# Fitting a minibinder to an HK97 gp10 family phage protein

The surface this binder covers is mostly a stretch of beta strands, with loops at its edges. It mixes aromatic side chains with polar and charged ones, including several arginines. It belongs to an HK97 gp10 family phage protein from Snodgrassella, and the binder is a 69-residue miniprotein that meets it with two helices.

Target: MTMVDFERVCLASLGRVAAKAREGERKEILAVVKRLANELEAATNGLLKVRTPKGVGSYDFEGCDYFWIDLENAETKGRQDLVQFETKFGGYPVRISYLHDSKSRTNFTAVAKNRKSLENSLAKMLYSPVIAELIYSLMNEQRPVNGDEYD

Starting binder: MKTLEELLEEFREFAEAFLKLIREFVEELKKNGELSEEKFSEYRFNFIFYINFLKNVAERIEQAIKRMQ

All structures and outcomes here are computer predictions, and none has been checked by experiment. Mutations are always in the binder, and each mutant is compared with the baseline, the best design up to that point.

1. Q: How do F14W in helix 1, with I48L and R60Q in helix 2, alter the interaction? A: It is predicted to strengthen, and this mutant becomes the baseline. L48 keeps the contact with target Y66 and also reaches V56 and G57. W14 stays against target R105 but leaves L99, while Q60 gives up a hydrogen bond to the target's R79 backbone. Leucine's broader nonpolar contact may help, though the three effects cannot be separated.

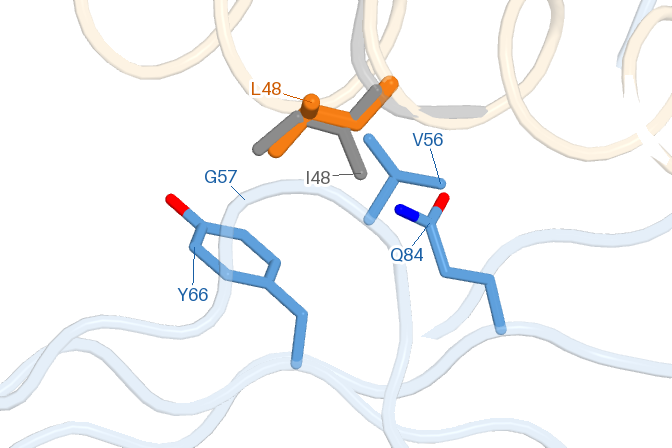
I48L beside target V56, G57, Y66 and Q84, with the old side chain gray, the new one orange and target residues blue. Dashes in these pictures mark polar contacts in a single prediction; the text goes by what most predictions agree on, which may be fewer bonds.

2. Q: Do W14Q and Q60E disrupt association? A: Yes, severely, in the prediction, so the baseline stands. The mutant cannot be placed reliably on the target, leaving no new contacts to inspect. Glutamine removes the flat ring that lay against target R105, a plausible cost, while the old Q60 only grazed R79.

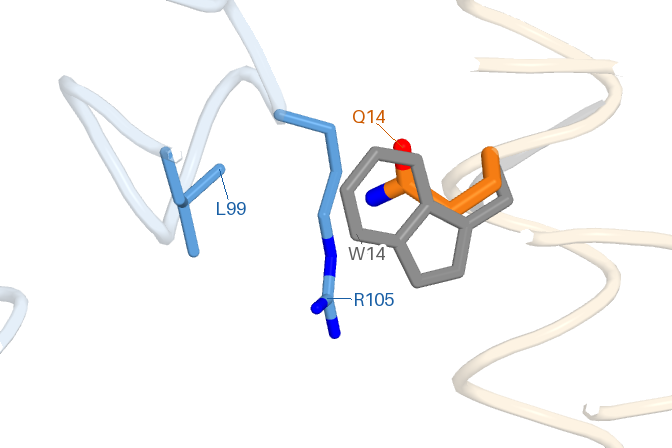
W14Q, overlaid on the earlier pose, near target L99 and R105.

3. Q: How do E10P, E42Y and Q60L look for binding? A: Very poor: predicted binding collapses, with no dependable pose. The original residues only brush target R105, R95 and R79, respectively, so lost contacts explain little. Proline lacks a backbone amide hydrogen and may distort helix 1.

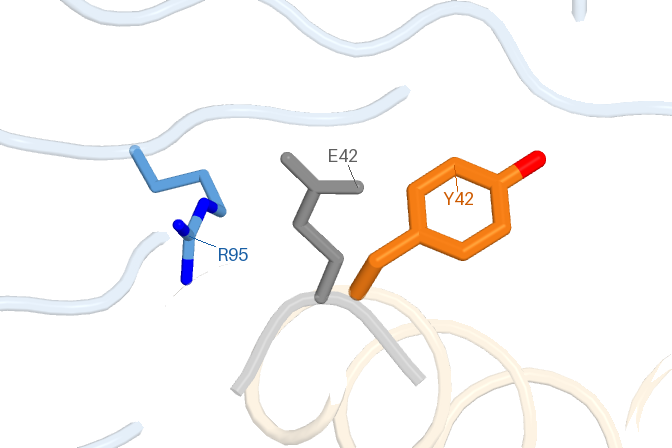
E42Y, overlaid on the earlier pose, near target R95.

4. Q: Would F49W and F53I, in the middle of helix 2, be expected to raise or lower binding? A: Raise it, most likely, and both are kept. W49 retains target W68, Q84 and N107, and trades S97 and Y98 for L99 and T106. The smaller I53 leaves target W68 but still touches D81. The larger ring may fill this part of the sheet better, with isoleucine making room.

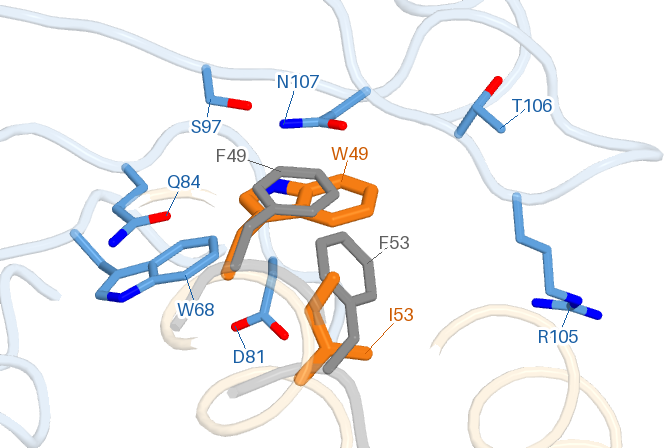
F49W and F53I among target W68, D81, Q84, S97, R105, T106 and N107.

5. Q: What do L48D and N56T do to the interaction? A: They are predicted to weaken it greatly, and no reliable pose emerges. Aspartate puts a charge where leucine touched target V56, G57 and Y66, which is probably costly. Shorter, branched threonine may also miss the hydrogen bond N56 made to target D81.

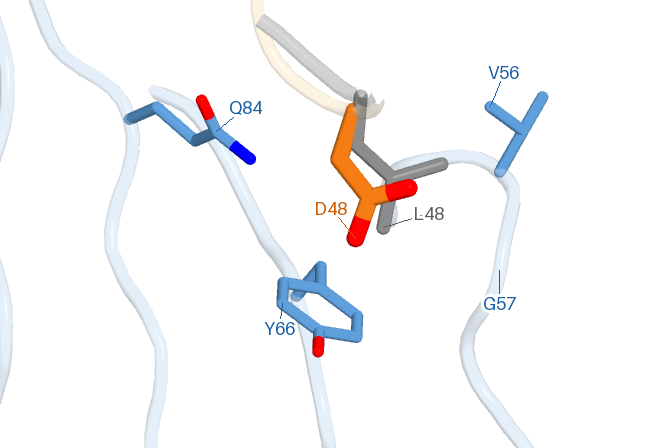
L48D, overlaid on the earlier pose, near target V56, G57, Y66 and Q84.

6. Q: Do W14D and L48Q disrupt association? A: Yes, modelled association weakens, and the baseline stays. D14 forms a salt bridge with target R105, but binder E13 loses its own. Q48 keeps target Y66 and loses V56 and G57. The new charge pairing apparently does not make up for the lost ring and nonpolar contacts.

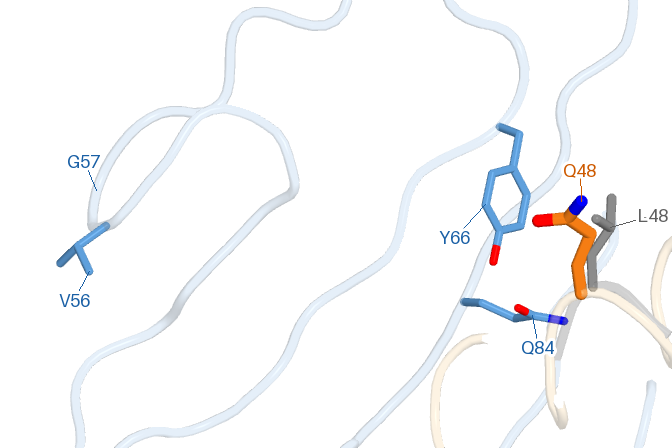
L48Q beside target V56, G57, Y66 and Q84.

7. Q: What is the outlook for W49F with K55D? A: Bleak: predicted binding falls sharply, and the pose becomes uncertain. W49 touched a broad patch from target W68 to N107, whereas K55 only skimmed V56. Shrinking the ring is a suspect, though the starting design accommodates F49 and the charge reversal could also matter.

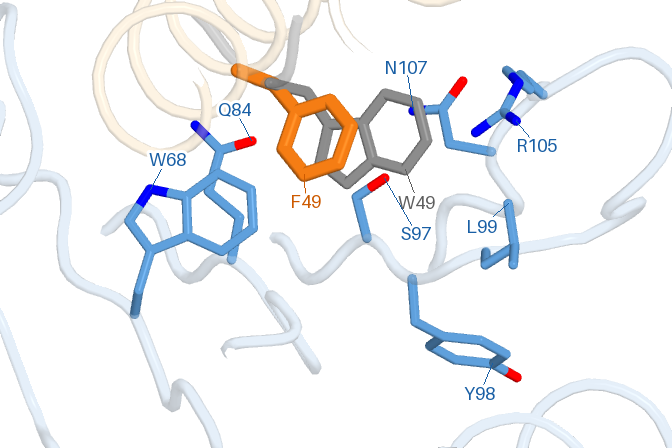
W49F, overlaid on the earlier pose, near target W68, Q84, S97, Y98, L99, R105 and N107.

8. Q: Should E13T, A17Q and N46A raise or lower binding? A: Lower it a great deal, the model suggests. In helix 1, T13 replaces a salt bridge to target R105 with a hydrogen bond, and Q17 settles against S104 and R105. In helix 2, A46 loses the hydrogen bond to target N107. Those polar losses may outweigh the added contact.

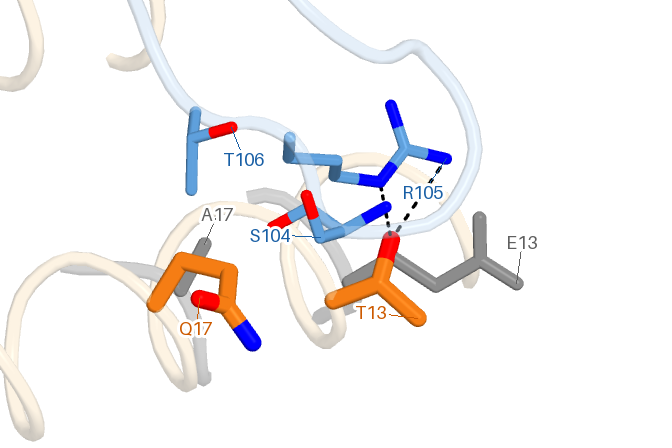
A17Q and E13T beside target S104, R105 and T106.

9. Q: How do E9K and F45R alter the interaction? A: It is enhanced in the prediction, making this the new baseline. Position 9 has no lasting target contact either way. R45 touches less of the sheet than phenylalanine did, but keeps target Y66 and gains a salt bridge to E86. That pairing is the likeliest benefit, despite the nearby positive charge of target R95, although E9K could contribute indirectly.

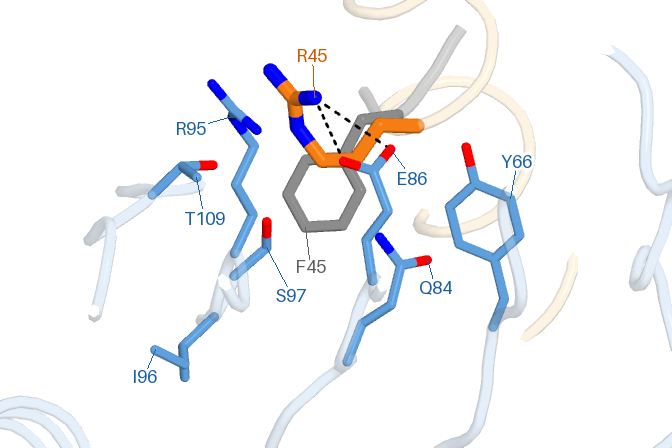
F45R among target Y66, Q84, E86, R95, I96, S97 and T109.

10. Q: Do R44W, R45L and N52A disturb association? A: Yes, predicted association suffers badly. W44 loses arginine's hydrogen bond to target Y66, L45 loses the salt bridge to E86, and A52 loses a hydrogen bond to D81. All three remain near the target, suggesting that nonpolar contact is a poor replacement for these polar links.

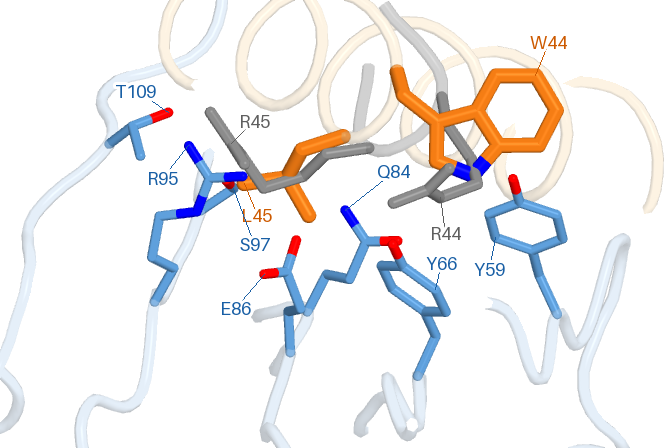
R45L and R44W near target Y59, Y66, Q84, E86, R95, S97 and T109.

11. Q: How do W14L, E59W and Q60Y look for binding? A: Poor; modelled binding deteriorates steeply. L14 still touches target R105. Late in helix 2, W59 lies against target K77, G78 and R79, and Y60 adds a hydrogen bond to E141. However, the E59 salt bridge to target R79 disappears, as does binder M1's backbone bond to Q142. These losses, or the missing ring at 14, may outweigh the gains.

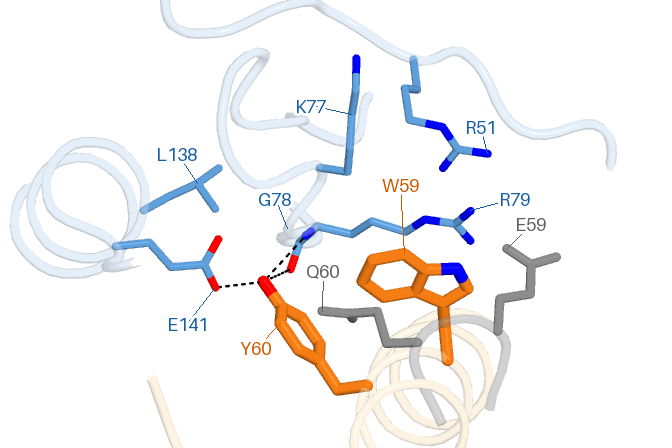
Q60Y and E59W near target R51, K77, G78, R79, L138 and E141.

12. Q: Would W14F, W49F and I65K be expected to raise or lower binding? A: Lower it drastically, with no trustworthy pose. Both tryptophans touched target R105, so shrinking them together may loosen that part of the interface. I65 has no regular target contact, but a lysine there could affect the binder's own fold.

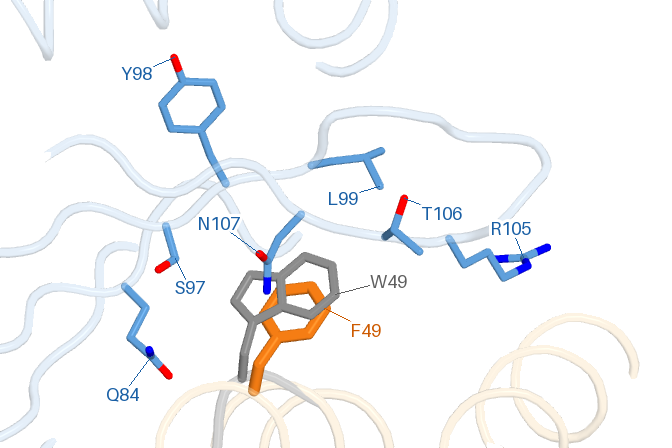
W49F, overlaid on the earlier pose, near target Q84, S97, Y98, L99, R105, T106 and N107.

13. Q: How do A17L, R45D and E59D change the interaction? A: It is greatly diminished in the prediction, and the binder finds no reliable placement. D45 would face target E86 with the same charge, probably turning attraction into repulsion. The shorter D59 may struggle to reach target R79, and L17 adds bulk beside R105.

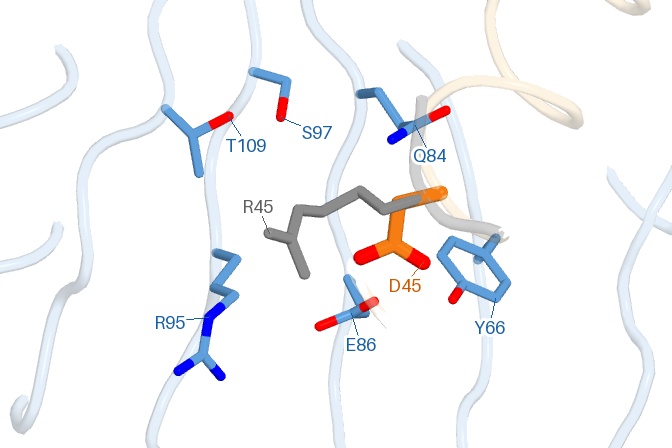
R45D, overlaid on the earlier pose, near target Y66, Q84, E86, R95, S97 and T109.

14. Q: Do W14F and E59R disrupt association? A: Yes, it is predicted to weaken. F14 still rests against target R105, but R59 forfeits the salt bridge to R79, and binder Q60 loses hold of that residue too. Placing one positive charge near another is a plausible cause, though the smaller ring may share the blame.

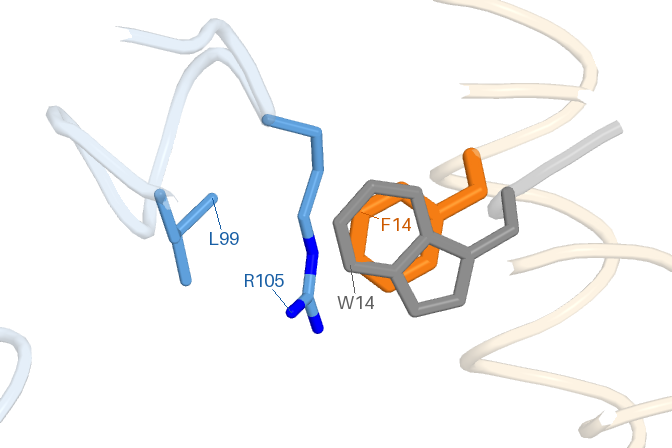
W14F beside target L99 and R105.

15. Q: What are the prospects for E13Q, R45Y and N56E? A: Very poor, with far weaker predicted binding and an uncertain pose. The first two remove the charges that paired with target R105 and E86. The third puts an acid where asparagine hydrogen-bonded to target D70 and D81, probably inviting repulsion.

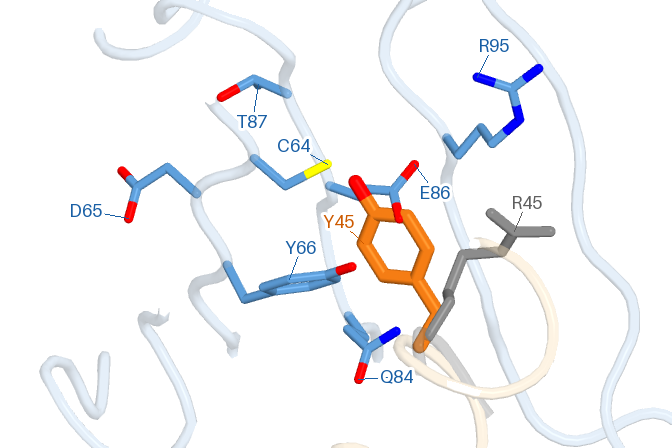
R45Y, overlaid on the earlier pose, near target C64, D65, Y66, Q84, E86, T87 and R95.

16. Q: Would A17L and K55F be expected to raise or lower binding? A: Lower it, and by a wide margin. L17 presses against target R105, which alanine only brushed, while binder W49 loses R105 and T106. Position 55 makes no lasting target contact before or after. Leucine may crowd this loop-side region, but the contacts do not clearly explain so large a drop.

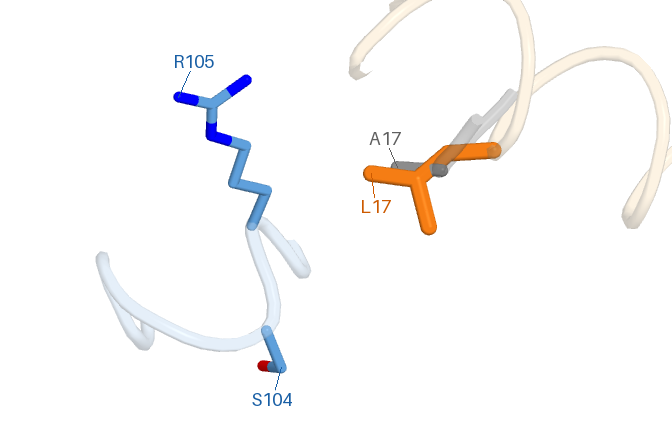
A17L beside target S104 and R105.

The best design is mutant 9, which carries E9K, F14W, F45R, I48L, F49W, F53I and R60Q. Its modelled interface is confident, and it is predicted to bind far better than the starting design.

Final binder: MKTLEELLKEFREWAEAFLKLIREFVEELKKNGELSEEKFSEYRRNFLWYINILKNVAEQIEQAIKRMQ

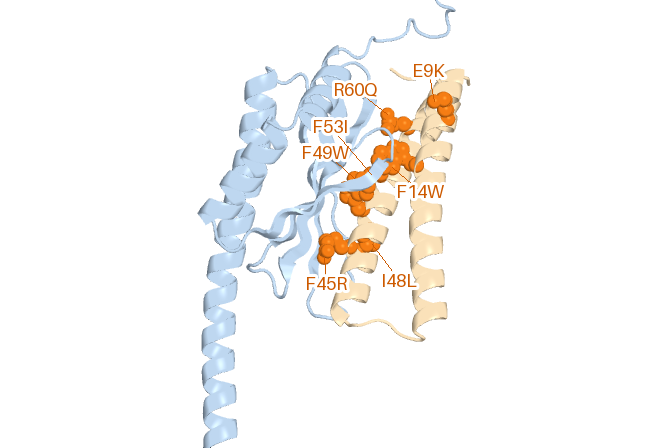
The final complex, with the target pale blue, the binder pale orange and side chains that differ from the start as orange spheres.

So what does this target want? Every mutant combines mutations, so individual preferences remain inferences. The predictions favor a compact nonpolar center: binder W49 over target Q84, L99 and R105 through N107, L48 against Y66, and I53 beside it on D81. On helix 1, they favor tryptophan at 14 against target R105 and a small residue at 17.

Around that center, they favor matched charges, with binder E13 facing target R105, R45 facing E86 and E59 facing R79. Hydrogen bonds complete the fit, from binder R44 to target Y66, N46 to N107, and N52 and N56 to D81. The changes to avoid are polar residues at 48, acids at 45 or 56, smaller replacements for either tryptophan, proline within helix 1, and trading a salt bridge for bulk.